Engineer: The target is a type II toxin-antitoxin system RelE/ParE family toxin from Asticcacaulis: MKKLVFSNAALSDMDGIWDYSAETWSSKQADIYVNTLRSACRNLLSRRRIGQSANEIKPGHFRLFVVSHTIFYRFDVENNLIIERILHQSMDVSSRL

The starting design is an 80-residue minibinder: SNGGYSDKDIREMGIFHTEVALEEADELDRLGGPADELRERLEKVLDALQNDPDADLEALKEEFKKIDAELQAELEKARQ

Predicted structure:
Amino acid sequence: MKKLVFSNAALSDMDGIWDYSAETWSSKQADIYVNTLRSACRNLLSRRRIGQSANEIKPGHFRLFVVSHTIFYRFDVENNLIIERILHQSMDVSSRL
Amino acid sequence: SNGGYSDKDIREMGIFHTEVALEEADELDRLGGPADELRERLEKVLDALQNDPDADLEALKEEFKKIDAELQAELEKARQ
């Protein structure tokens, strides 16, 4: 069965997004926002959502924009979905991906 | 910086969070709680985020946090 896998960097990205959202808005809102990002990742696995090529940034990678963050992902040789990073749109992606 | 979040990022996230809070104000109303004033304040925050390019984003964040704290307290009471 195909799996959804978060890299260590993507887990750290989500922790940072939660922290920022909780400080800026509220803990409840941070939970909702991070769950929105996680649901988008599940929809990529199930093919309910399809992102765009990010080959110009890193070969073999794709991206999906959700609210104000971009999910960068790839498929491994077994077609598992690997979430590599989740970065806000104003970040310098090339230095982080 | 706060991870380099731009004013555009803050507006987009703020719109998302304010819309979630408006749905929760609708729930408070359905539960019989005092939702009208909270809804009016949330609608003003949303309008400023969407339509006022000169809005003081720090002030809007602080106003949202006050509204949200009141909303969550009312929801907790209404759900008991």

Where do they meet?

Analyst: The target offers a helical surface including Y20, W25, K28, Q29, I32 and Y33, beside a strand-and-loop patch formed by V67 to H69 and H88 to S90. The binder covers the site with its opening loop and first and third helices. All structures and effects on binding here are computed, not measured.

Engineer: Binder Y5, in the opening loop, rests against target Y20, H69 and H88 and hydrogen-bonds to H69. Gain, loss or no change from Y5->F?

Analyst: A large predicted loss. Phenylalanine still meets Y20 and H88 but loses H69, as does binder M13. The missing hydroxyl probably anchors this loop to the target.

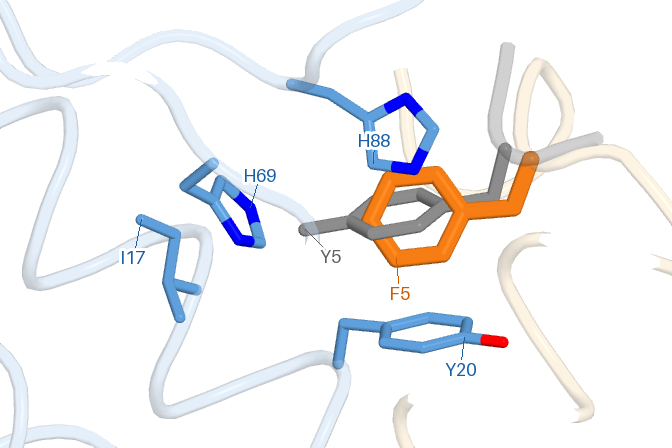
Y5->F beside target Y20, H69 and H88, with the old side chain gray, the new one orange and target residues blue. Only one of the repeated predictions is pictured each time, with dashes for its possible hydrogen bonds; a bond that most other predictions lack is treated as absent in the text.

Engineer: Binder H17, in the first helix, touches target W25, Q29 and Y33 and hydrogen-bonds to Q29. Would H17->I count as affinity maturation?

Analyst: No, predicted affinity erodes sharply. Isoleucine keeps W25 and Q29 but gives up Y33 and the hydrogen bonding. The spot seems to suit a flat ring that is also polar.

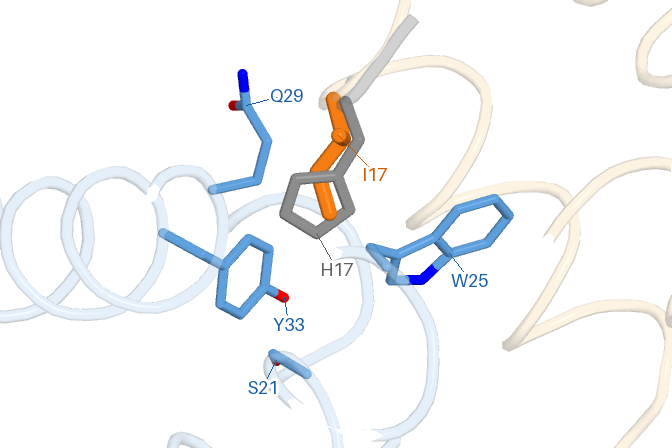
H17->I with target W25, Q29 and Y33.

Engineer: Next door, binder F16 lies against target I32, Y33, T36 and V67. Tighter or looser after F16->W?

Analyst: Neither, really, in the prediction. Tryptophan reaches the same residues, so this largely hydrophobic patch apparently accepts a bigger ring without rewarding it. The working design keeps F16.

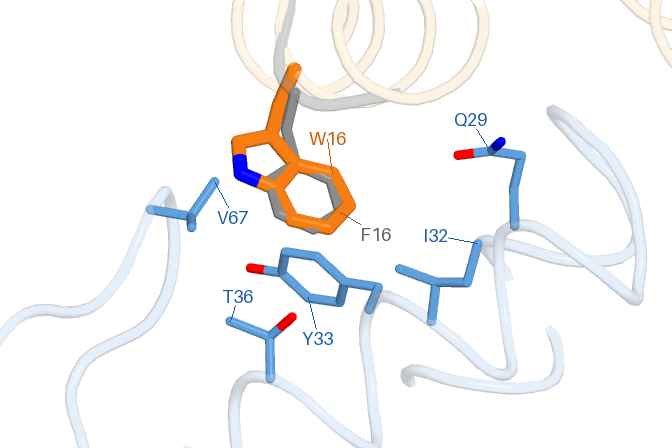
F16->W with target I32, Y33, T36 and V67.

Engineer: Does F16->I improve complementarity with that same patch?

Analyst: No, predicted binding worsens greatly. No reliable bound arrangement emerges, so there are no new contacts to describe. A short, beta-branched side chain plausibly cannot cover what the ring covers.

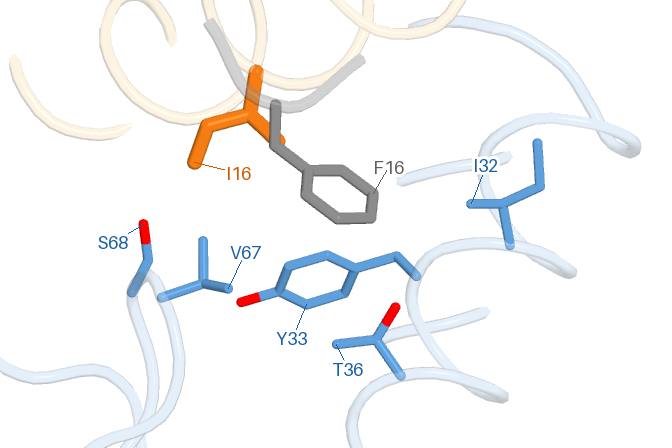
F16->I with target I32, Y33, T36 and V67.

Engineer: Binder A21, in the first helix, only grazes target Q29. Is A21->L a gain or a loss?

Analyst: A predicted gain, and L21 enters the working design. Leucine also just grazes Q29, and a backbone hydrogen bond between binder H17 and Q29 disappears, so the contacts don't explain the result.

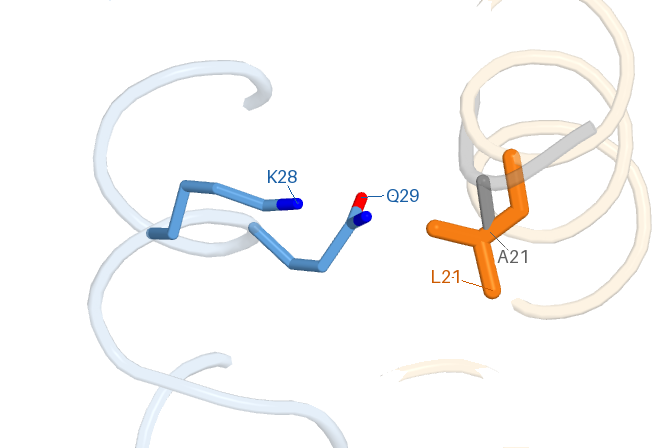
A21->L near target K28 and Q29.

Engineer: With L21 in place, binder F16 still spans target I32, Y33, T36 and V67. Would F16->L mature affinity?

Analyst: No, expected affinity drops steeply. Leucine holds only Y33, and binder Q72 loses a hydrogen bond to target K28. Being hydrophobic seems insufficient without the breadth of a ring.

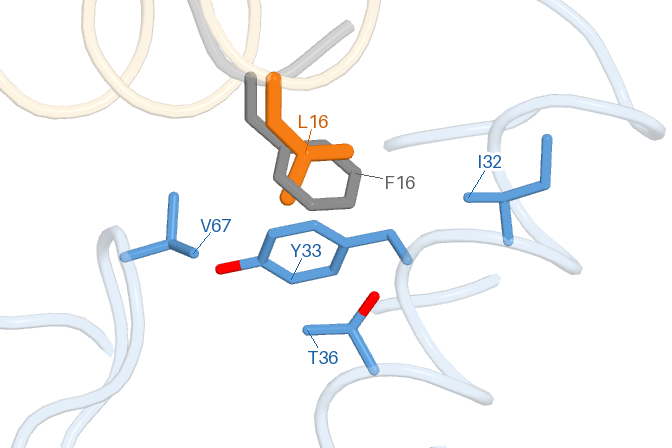
F16->L with target I32, Y33, T36 and V67.

Engineer: Binder N2, in the opening loop, brushes target Y20. Does N2->F tighten or loosen binding?

Analyst: Modelled binding stays about level, and N2 remains. The new ring settles against target D19, Y20 and E23. Perhaps covering this partly acidic edge from a flexible chain end earns little.

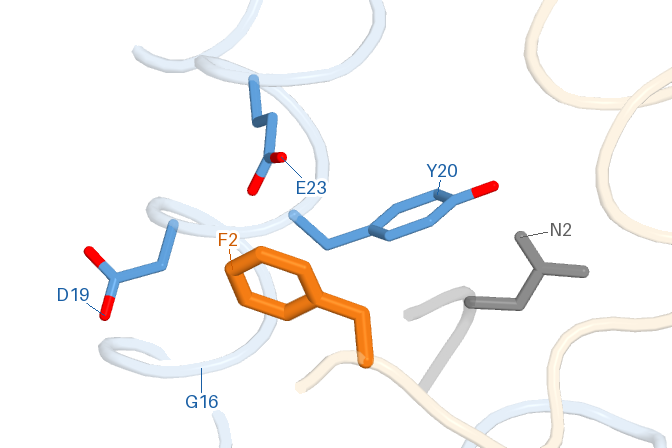
N2->F with target D19, Y20 and E23.

Engineer: Binder K8, early in the first helix, hardly reaches target Q89. Does K8->V improve the fit?

Analyst: No, computed binding is far worse. Valine is just as marginal at Q89, but contacts vanish elsewhere: binder S6 with target S90, K61 with T24, and K65 with the E23 backbone. Valine is a poor helix former and may unsettle the binder's seating.

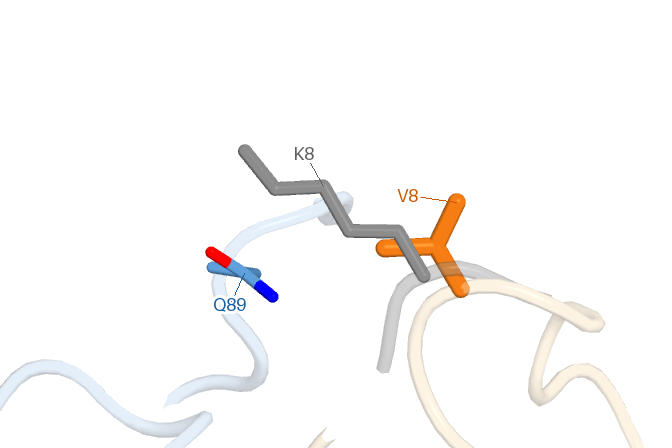
K8->V near target Q89.

Engineer: Binder D68, in the third helix, makes only glancing contact with target S26 in the working design. Gain or loss from D68->A?

Analyst: A predicted loss. Alanine has no lasting contact with the target. Aspartate hydrogen-bonds to S26 in the starting model, so even an intermittent polar link may be worth keeping.

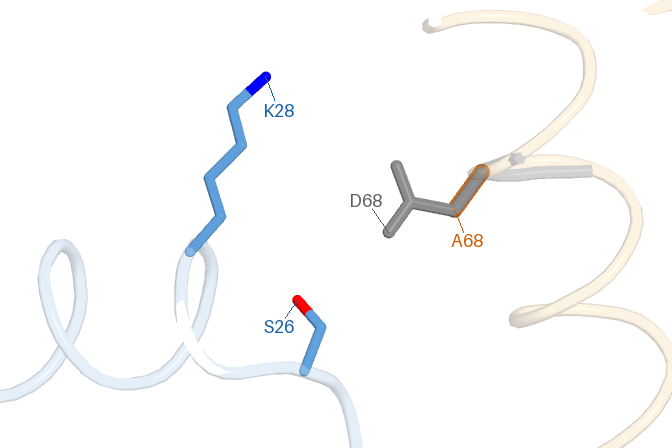
D68->A near target S26 and K28.

Engineer: Binder E24, in the first helix, forms a salt bridge with target K28. Is E24->N an affinity-maturing mutation?

Analyst: No, predicted affinity stays flat, and E24 is retained. Asparagine loses the bridge and finds no steady partner. Water competes for exposed charges, which may be why the pair contributes little.

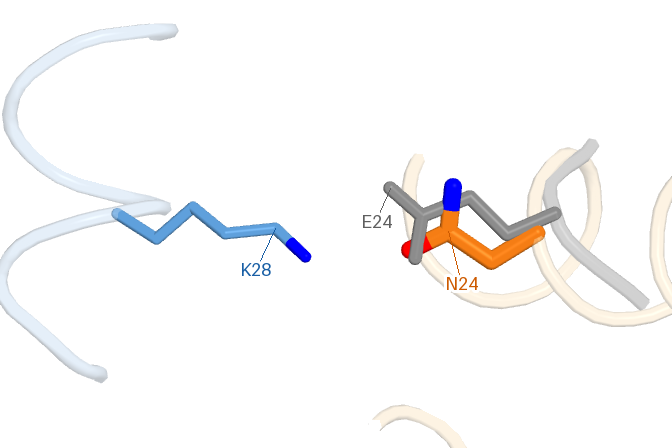
E24->N near target K28.

Engineer: Binder D9, in the first helix, hydrogen-bonds to target H88 and S90. Tighter or looser with D9->H?

Analyst: Neither, by the prediction, so D9 stays. Histidine trades those bonds for a hydrogen bond to target S68. One polar attachment apparently substitutes for another.

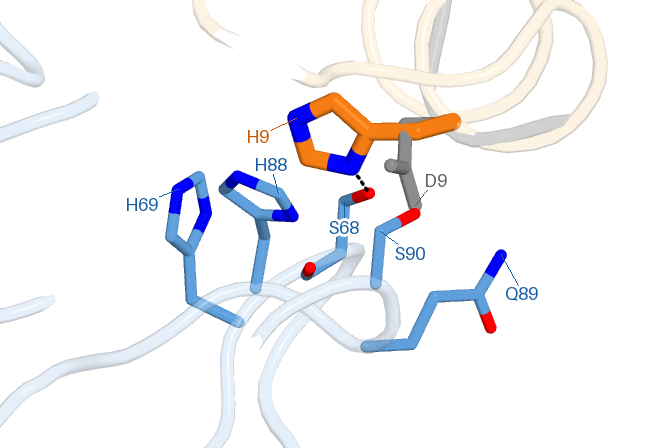
D9->H with target S68, H88, Q89 and S90.

Engineer: Binder L49, in the second helix, has no consistent contact with the target. Does L49->F improve complementarity?

Analyst: Yes, predicted binding improves, and the working design takes F49. The ring reaches target W25, while binder K65 gains contact with target T24. Phenylalanine likely helps enclose the tryptophan, which binder H17, K61 and F64 already border.

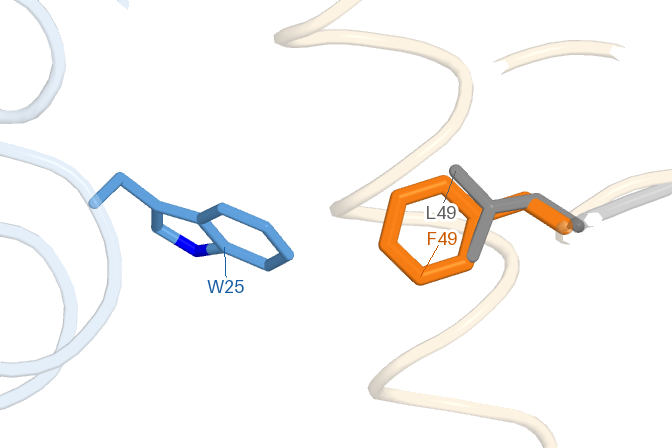
L49->F with target W25.

Engineer: In this design, binder D9 touches target S68 and hydrogen-bonds to S90. Gain, loss or no change from D9->E?

Analyst: A computed gain, so E9 is carried forward. Glutamate lies against target S68, H88 and Q89 and hydrogen-bonds to H88, S90 and the backbone of Q89 and S90, with a backbone-mediated bond to S68 as well. Binder K8 and E12 gain hydrogen bonds to Q89 and S68, respectively, though S6 loses its bond to S90. The extra methylene probably lets the carboxylate reach the loop's backbone amides.

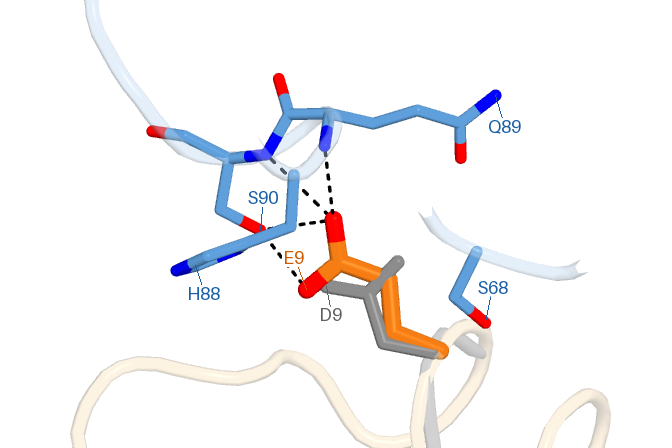
D9->E with target S68, H88, Q89 and S90.

Engineer: Binder G4, in the opening loop, skims target H88 and S90. Would G4->D mature affinity?

Analyst: No, expected affinity is essentially unchanged, and G4 stays. Aspartate skims the same residues, suggesting that it sits too far out to engage them.

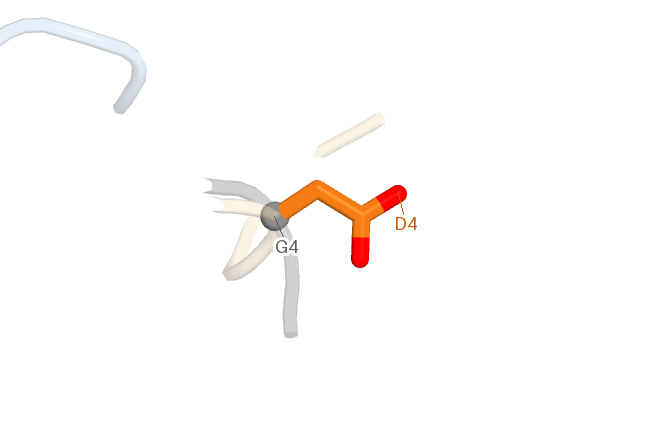
G4->D, with no target residue close enough to be drawn.

Engineer: Binder F16 continues to cover target I32, Y33, T36 and V67. Is binding tighter or looser after F16->M?

Analyst: Looser, in the prediction. Methionine keeps I32 and Y33 but lets go of T36 and V67. A slender, flexible chain seems unable to span the patch.

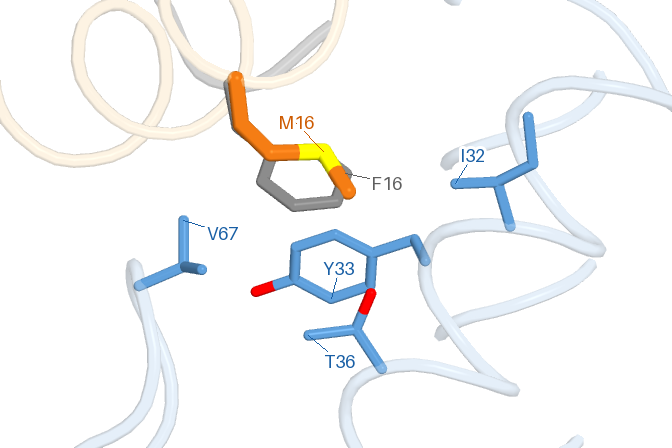
F16->M with target I32, Y33, T36 and V67.

Engineer: Now that F49 and E9 are present, does F16->L improve the fit to that patch?

Analyst: No, modelled binding worsens again, though by less than before. Leucine touches Y33 and V67 but misses I32 and T36, and binder K8 loses its bond to target Q89. Among the residues tried here, only the aromatics cover the whole patch, which likely explains the pattern.

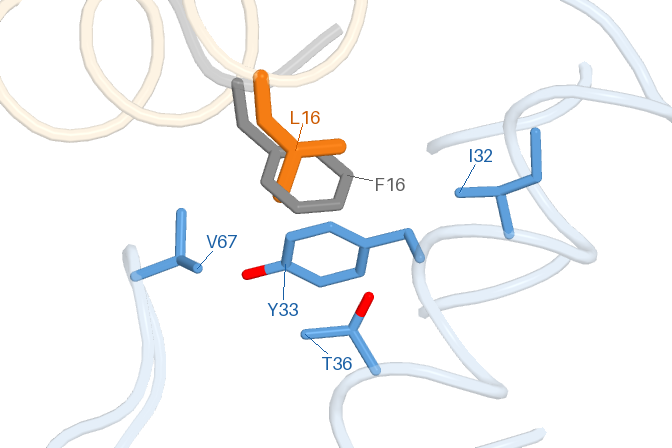
F16->L in the design carrying F49 and E9, with target I32, Y33, T36 and V67.

Engineer: Binder Y5 still sits against target Y20, H69 and H88, hydrogen-bonded to H69. Gain or loss from Y5->H?

Analyst: A predicted loss. Histidine retains only Y20, and binder E9 loses its hold on target S68 and the Q89 backbone. Phenylalanine lacks the hydroxyl and histidine is shorter, so the position appears to need both tyrosine's reach and its polar tip.

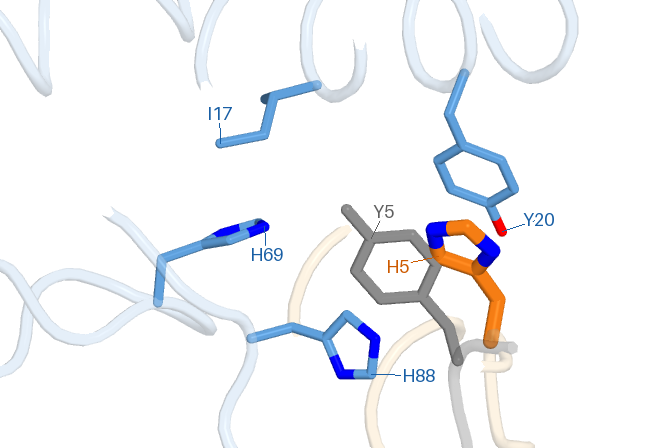
Y5->H with target Y20, H69 and H88.

Engineer: Which variant is best overall?

Analyst: The one combining A21->L, L49->F and D9->E. It has a confidently modelled interface and is predicted to bind far better than the start. Its sequence is: SNGGYSDKEIREMGIFHTEVLLEEADELDRLGGPADELRERLEKVLDAFQNDPDADLEALKEEFKKIDAELQAELEKARQ

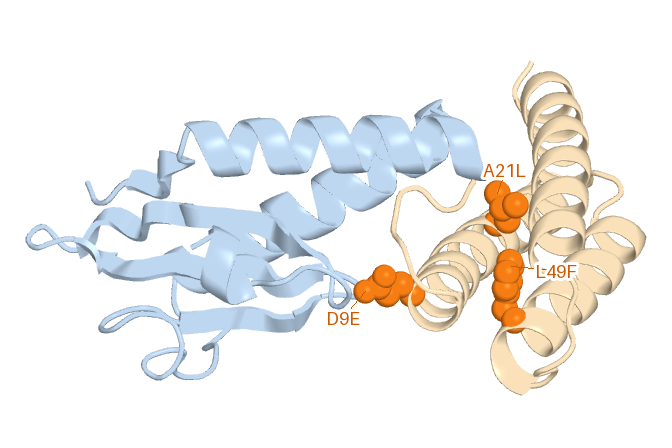
The final complex, with the target pale blue, the binder pale orange and the side chains that differ from the start as orange spheres.

Engineer: What does this target want from a binder?

Analyst: The predictions favor aromatic packing supported by well-placed hydrogen bonds. Binder position 16 needs a broad ring, phenylalanine or tryptophan, across target I32, Y33, T36 and V67. Position 17 suits histidine beside W25, Q29 and Y33, and phenylalanine at 49 adds cover on W25. At the other end, tyrosine at 5 holds H69, and glutamate at 9 engages the target's H88 to S90 stretch. Leucine at 21 and aspartate at 68 are also favored, for less certain reasons.

The changes to avoid are aliphatic side chains at 16, isoleucine at 17, phenylalanine or histidine at 5, valine at 8 and alanine at 68. The mutations tried at the peripheral positions 2, 4 and 24 make little predicted difference.